Variants of a minibinder against phospholipid N-methyltransferase

The target was phospholipid N-methyltransferase from Alphaproteobacteria: MIVTHDMAETLGFFRAWLKAPLRVAAVTPSGRALANLITCEIDRGTGPVIELGPGTGAFTRALLARGVRQEDLVLIESGAEFAENLHRRFPDARTLCMDAARLRRVHLFEGRLAGAVVSGLPLLSMPPRKVIGILSGAFGKMRPDGGFYQFTYGPRCPVPARLLDRLGLKAERIGGTLANLPPASVYRLSLIDHSPAGLGSGRMAIGSQTTSPRRELVPEAD

The starting minibinder had this sequence: NSKGMTDKEKIEEIKKIFVKTYDKFIERVEEKRKAGELTEEVANELRAQYVKDFFEEVRKVLE

This is the structural model for those sequences.
């Protein structure tokens, strides 16, 4: 679904941008619309979240606003100054100054798996082997029904279809916003055999029926 | 042109500009990648040109 604002608001944003590009640009790299979109399927029930490339922490703040606790948040940032600032701003989150391609080598959440990954990384400009390393590492840290949420400054998925196929992933566009500089889209990557958690409260895909007592008589309490 | 366009028509035109300018940006990225010249700096320069191209085309719709 494309995130749409009131048409008058969207055109007003562009008109303001055309009149004063430097003033508008100073407020937009992590626009509120994009932050809302990339976190819209995440809430307190998602469980642990990994954020890749948080930078100044705009998506980090949106995750907290969705109810993710800092102690359930891991921030992977390769820039030392950004990492120091993130640690200062979010002292109860685990901030690691490292290359996201090395994620598989790190023990996180004391063995619990993440329910989501949110990525601000510029995957489009990375070599394919680095993209593979990042994605395989991230999916190794997620529950099978977890989603990898990637923004891009374009209308198309930044991961080529051949890499998605190689990794057993599918991509779904969950929306876009024209109220960003430049306009942006968010894609959810997920394992082909599983439904992402948090999309309209769908049920978990049944991976293997090894041992699972189940009672489904569950009223929505939240 | 833009004087006779409704807000909805302007938004749809901007969406077309978004796709068109992005596709050109991707062509340039792939050219640099194939040539072995795609660095983070080059990618940033190409993205800046994409933003500039998008801005100039949107200006035509709104002016």
């Amino acid at each position: 679904m494309i995130v749409t604002h009131d048409m008058a608001e969207t055109l007003g944003f562009f008109r303001a941008w055309l009149k004063a590009p430097l003033r508008v640009a100073a407020v937009t790299p992590s626009g509120r619309a994009l932050a809302n979109l990339i976190t819209c399927e995440i809430d307190r029930g998602t469980g642990p979240v990994i954020e890749l490339g948080p930078g100044t922490g705009a998506f980090t703040r949106a995750l907290l606003a969705r109810g993710v606790r800092q102690e359930d948040l891991v921030l992977i940032e390769s820039g030392a100054e950004f990492a120091e600032n993130l640690h200062r701003r979010f002292p109860d989150a685990r901030t690691l100054c490292m290359d996201a391609a090395r994620l598989r080598r790190v023990h996180l959440f004391e063995g619990r798996l993440a329910g989501a990954v949110v990525s601000g990384l510029p995957l489009l400009s990375m070599p394919p082997r680095k993209v593979i390393g990042i994605l395989s590492g991230a999916f190794g840290k997620m529950r099978p029904d977890g989603g990898f949420y990637q923004f891009t400054y374009g209308p198309r998925c930044p991961v080529p279809a051949r890499l998605l196929d190689r990794l057993g992933l599918k991509a779904e566009r969950i929306g876009g916003t024209l109220a960003n500089l430049p306009p942006a889209s968010v894609y959810r990557l997920s394992l082909i055999d599983h439904s992402p958690a948090g999309l309209g409260s769908g049920r978990m895909a049944i991976g293997s029926q090894t041992t699972s007592p189940r009672r489904e008589l569950v009223p929505e309490a939240d | 042109n833009s004087k006779g366009m409704t807000d909805k028509e302007k938004i749809e035109e901007i969406k077309k500009i978004f796709v068109k300018t992005y596709d050109k940006f991707i062509e340039r990225v792939e050219e640099k990648r194939k040539a072995g010249e795609l660095t983070e700096e080059v990618a940033n320069e190409l993205r800046a040109q994409y933003v500039k191209d998008f801005f100039e085309e949107v200006r035509k719709v709104l002016e």

All structures and binding effects here, however believable, were computed rather than measured.

The first candidate, I26→S, ranked worse than the starting design. In the binder's first helix, I26 had rested against the target's L124, and with serine there was no reliable model of the complex. A small polar side chain was probably a poor partner for that leucine.

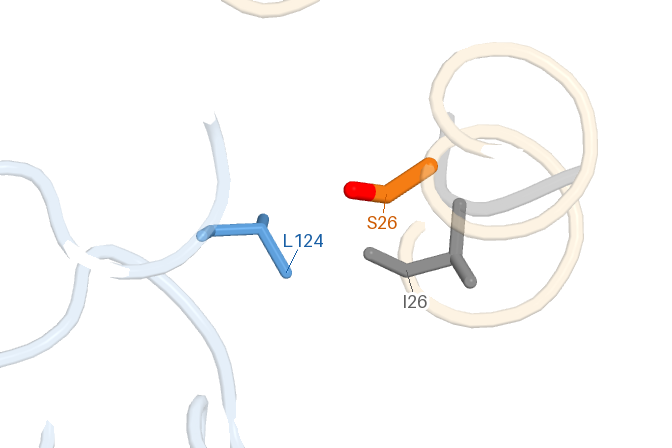
I26→S laid onto the parent's pose, with the old side chain in gray, the new one in orange and target L124 in blue. Each close-up shows one of several predicted models, with close polar atoms joined by dashes; some don't hold up in repeat predictions, and the text doesn't count them.

With R33→L, computed binding went down. The binder's R33, further along the same helix, had hydrogen-bonded to the target backbone at L124 and M126. The candidate's placement was uncertain, but a leucine side chain cannot donate hydrogen bonds, which may explain the loss.

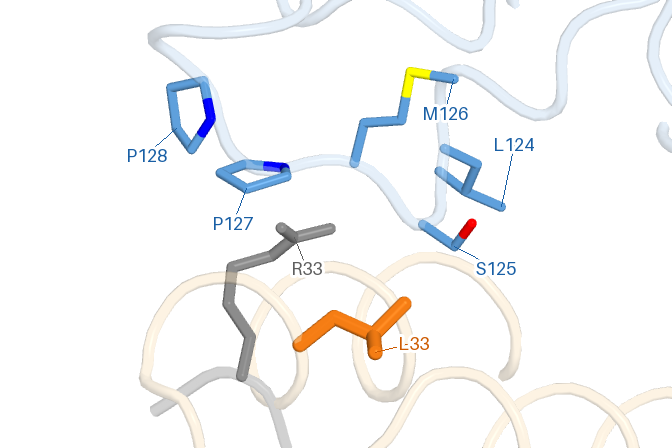
R33→L overlaid on the parent's pose, beside target L124, S125 and M126.

The pair Y22→Q/R59→Y came out behind in the prediction. Binder Y22 had lain along the target loop from Y153 to R156, while R59, in the second helix, had touched target L18. No trustworthy pose emerged, and the effects of the two swaps could not be separated.

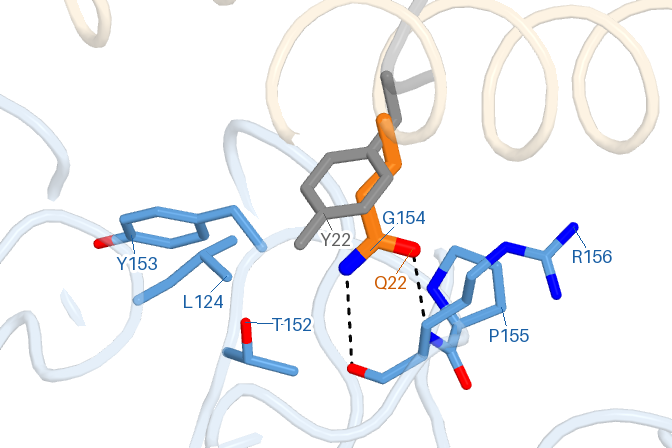
Y22→Q with target Y153, G154, P155 and R156.

On its own, R59→I ranked lower than the parent sequence. The binder could not be placed with confidence. Isoleucine is hydrophobic but short and branched, so perhaps it could not reach target L18 as arginine's long, flexible chain had.

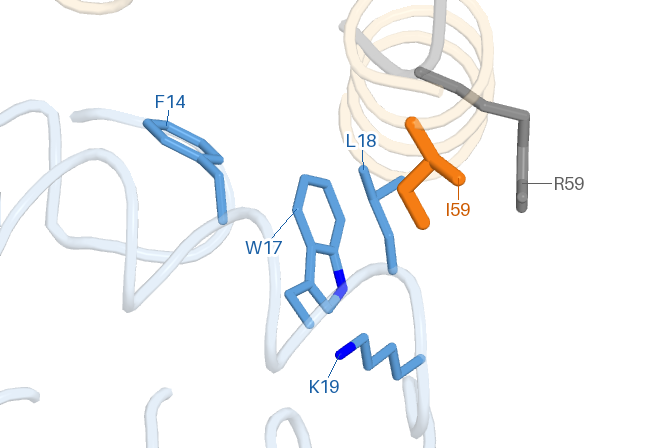
R59→I superimposed on the parent's pose, near target W17, L18 and K19.

Next, V19→K/F55→L was predicted to impair binding. The binder's V19 had met target P155, and its F55 had leaned on target W17 and L18. One swap put a charge at a nonpolar contact and the other removed an aromatic ring. With no dependable structure, this candidate alone could not show which mattered.

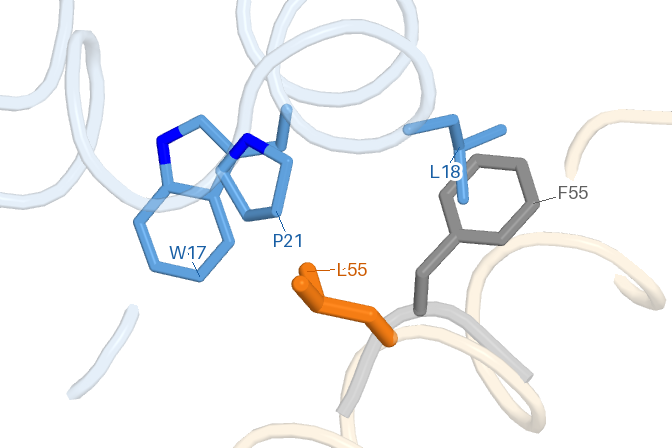
F55→L with target W17, L18 and P21.

The candidate I14→Y/F55→M ranked worse. Binder I14 had sat against target F14, where tyrosine may have been too bulky, while a flexible methionine replaced the ring beside target W17 and L18. The binding mode was unresolved, and either swap could have been responsible.

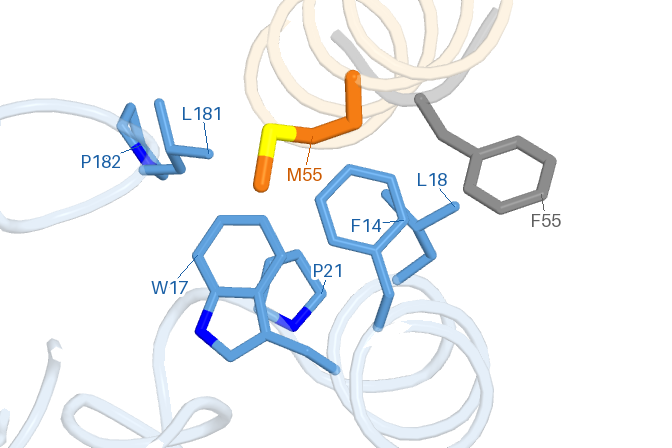
F55→M among target F14, W17, L18 and L181.

Then came F55→L alone, and computed binding went up sharply. Leucine kept the contact with target L18, gave up W17 and reached L181. Elsewhere, binder V51 and F54 also met target L181, and binder I11 met target L178. The smaller side chain seemed to let both helices settle against this hydrophobic loop. The result also pointed to V19→K as the harmful half of the earlier pair. F55→L was carried forward in the parent sequence.

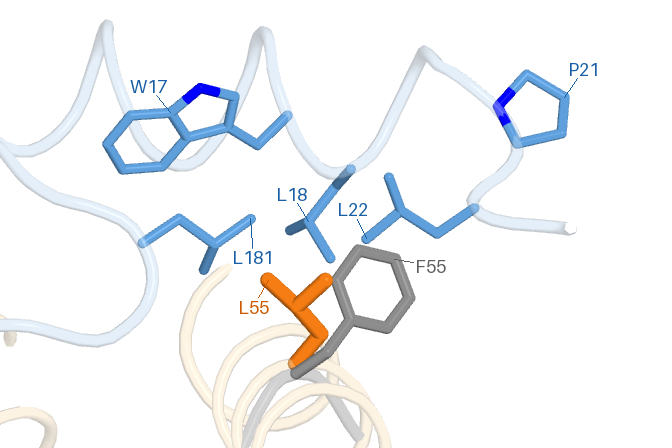
F55→L beside target W17, L18 and L181.

Built on that parent, F18→W came out ahead in the prediction. Binder F18 had nestled against target G154, P155 and P183. Tryptophan held on to these, extended to L178 and A184, and hydrogen-bonded to the backbone of target Y153. Its larger ring carries an NH donor that phenylalanine lacks, which plausibly suited a site offering both nonpolar surface and exposed backbone. This swap joined the parent sequence.

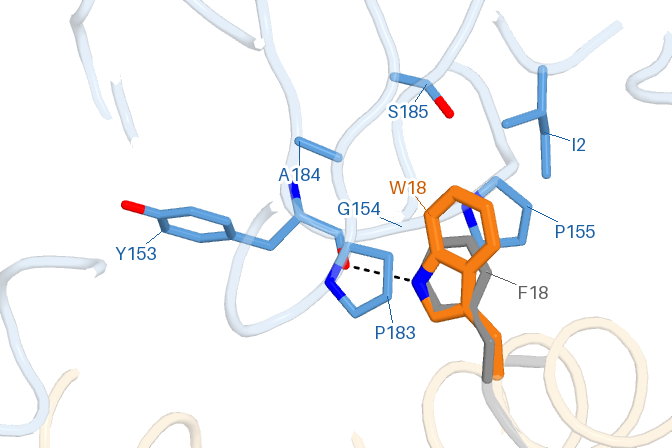
F18→W with target Y153, G154, P155, P183 and A184.

The swap V51→F ranked lower. Like valine, phenylalanine touched target L181 and P182, and both it and binder L55 now reached target W17. However, binder F54 and L55 lost target L181, and binder Y50 lost target P182. The ring apparently crowded its neighbors away from the loop, a cost that the new contacts did not repay.

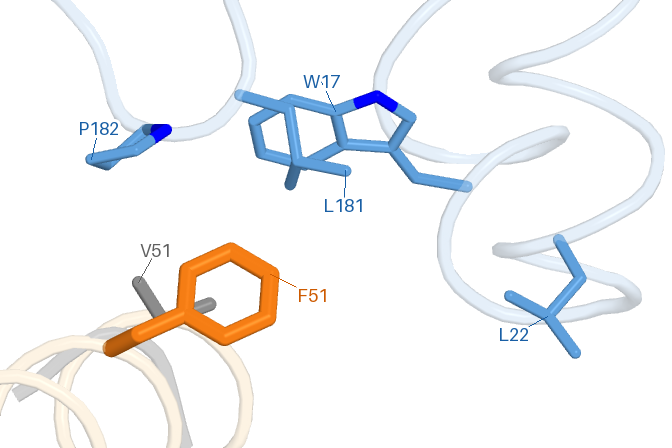
V51→F next to target W17, L181 and P182.

Together, Y22→N/V29→I were predicted to improve binding. Asparagine covered less of the target loop than tyrosine had, giving up R156, but it stayed against G154 and P155 and formed a hydrogen bond to the Y153 backbone. Binder V29 had made no consistent contact, and I29 only grazed target L124 and S125. Meanwhile, binder W18 gained a hydrogen bond to the backbone of target P183, and binder V19 lost touch with target P155. Better backbone bonding was a plausible explanation, though neither swap was tested alone. Both entered the parent sequence.

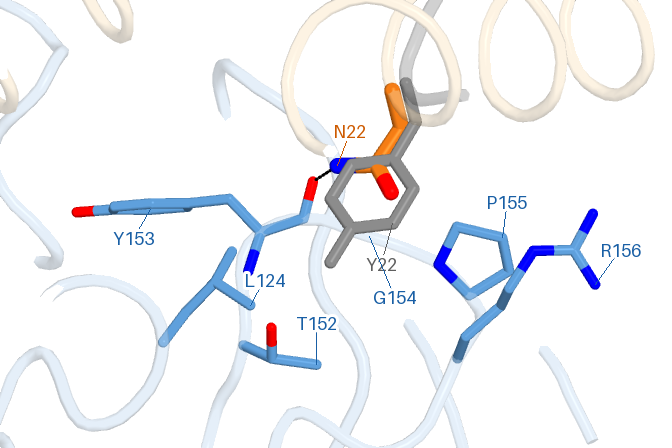
Y22→N alongside target Y153, G154, P155 and R156.

For N22→Y/F25→Q, computed binding fell steeply, and no convincing pose was found. Restoring tyrosine removed the asparagine that had bonded to target Y153, while glutamine replaced the ring that had covered target L124. Since earlier parents had accommodated Y22, suspicion fell more on F25→Q, without proof.

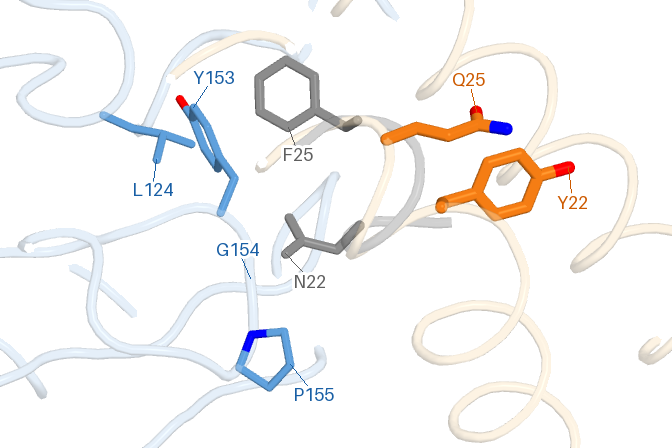
N22→Y/F25→Q laid onto the parent's pose, with target L124, Y153, G154 and P155.

The candidate R47→K/V51→K ranked far worse than the parent sequence. Binder R47 had lain against target Y153, and V51 against target L181 and P182. Neither lysine could be positioned reliably. Burying a charge at position 51 may have been costly, as may losing arginine's flat end group beside the tyrosine.

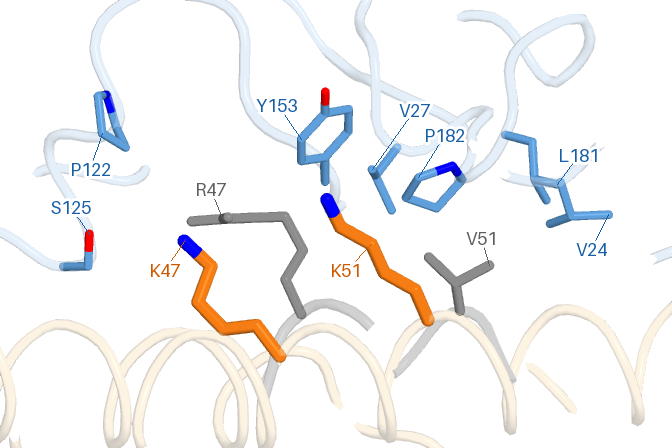
R47→K/V51→K overlaid on the parent's pose, near target Y153, L181 and P182.

Making the swap D7→N left predicted binding about level. Asparagine touched target M7 and L11 just as aspartate had, suggesting that this contact did not depend on the negative charge. The parent sequence kept D7.

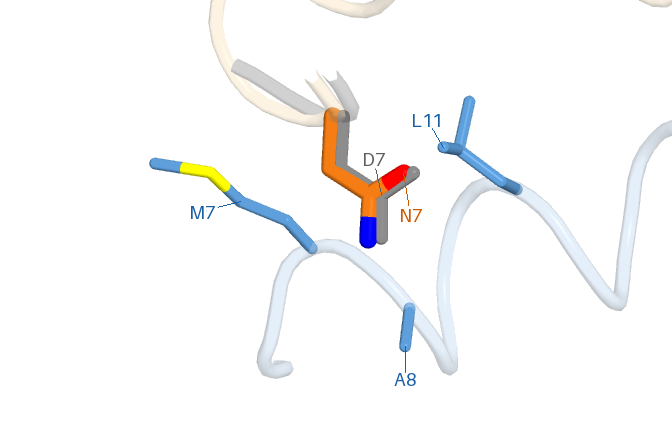
D7→N with target M7, A8 and L11.

With Y50→K/R59→H, the candidate came out far behind in the prediction. Binder Y50 had both hydrogen-bonded to the backbone of target Y153 and pressed against Y153 and P182, while binder R59 had met target L18. Lysine seemed unlikely to fill tyrosine's double role, but the modelled complex was unreliable and histidine could have shared the blame.

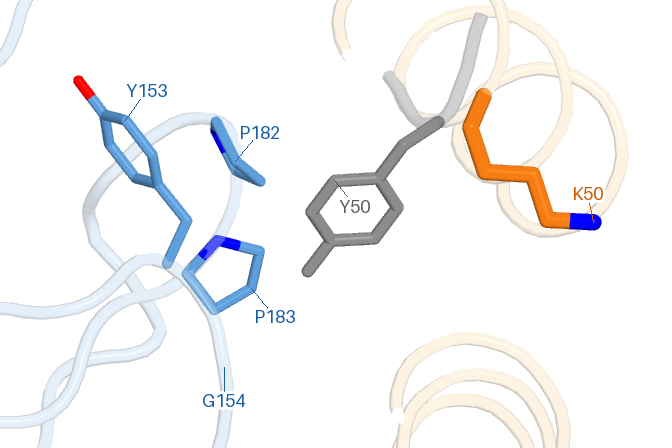
Y50→K superimposed on the parent's pose, with target Y153, G154, P182 and P183.

The combination I14→T/D23→T ranked much lower. Binder I14 had made a hydrophobic contact with target F14, and binder D23 a salt bridge with target R156. Threonine is smaller and more polar than isoleucine and lacks aspartate's charge, so either contact might have suffered. There was no credible pose to settle the matter.

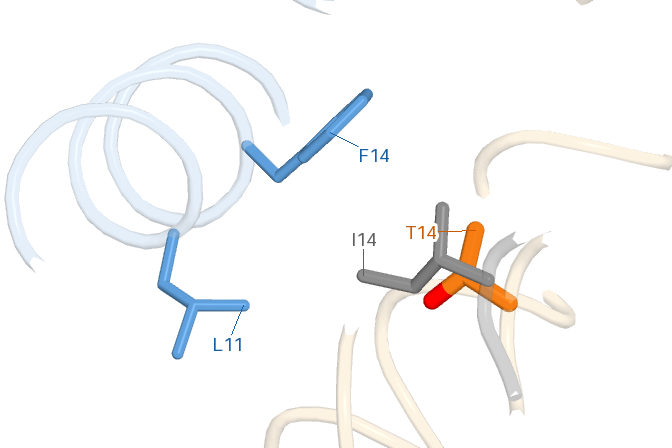
I14→T laid onto the parent's pose, beside target L11 and F14.

The best design overall carried F18→W/Y22→N/V29→I/F55→L. It ranked far better than the start, and its interface was modelled with confidence.

Its sequence was: NSKGMTDKEKIEEIKKIWVKTNDKFIERIEEKRKAGELTEEVANELRAQYVKDFLEEVRKVLE

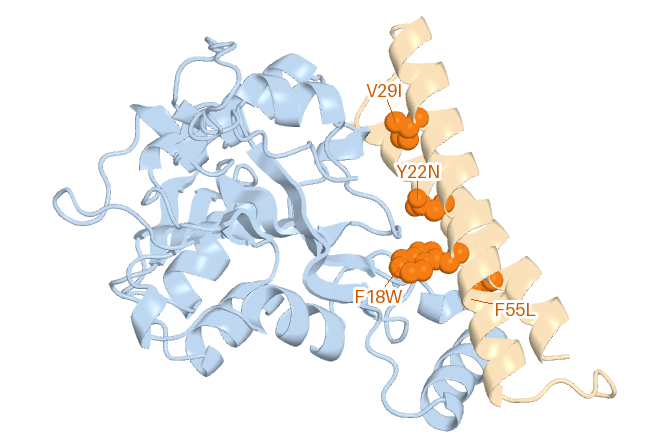
The whole final complex, with the target in pale blue, the binder in pale orange and the side chains changed by F18→W/Y22→N/V29→I/F55→L as orange spheres.

So what did this target want from a binder? Around target Y153 to P155 and P183, the predictions favored side chains that could lie against the loops and hydrogen-bond to their backbone: binder W18, Y50 and N22, the last tested only alongside I29. Near target L181, they favored modest aliphatic residues, binder V51 and L55, flanking F54. The best design also retained hydrophobic I11, I14, V58 and L62 along the target helix bearing F14, and F25 and I26 over target L124. Around these, binder R33 bonded to the target backbone, D23 paired with target R156, and R59 reached target L18.

The predictions argued against phenylalanine at binder position 51 or 55, serine at 26, lysine at 19, and shorter aliphatic replacements for R33 or R59. More tentatively, because those swaps came in pairs, they disfavored polar or charged replacements at 14, 25, 50 and 51.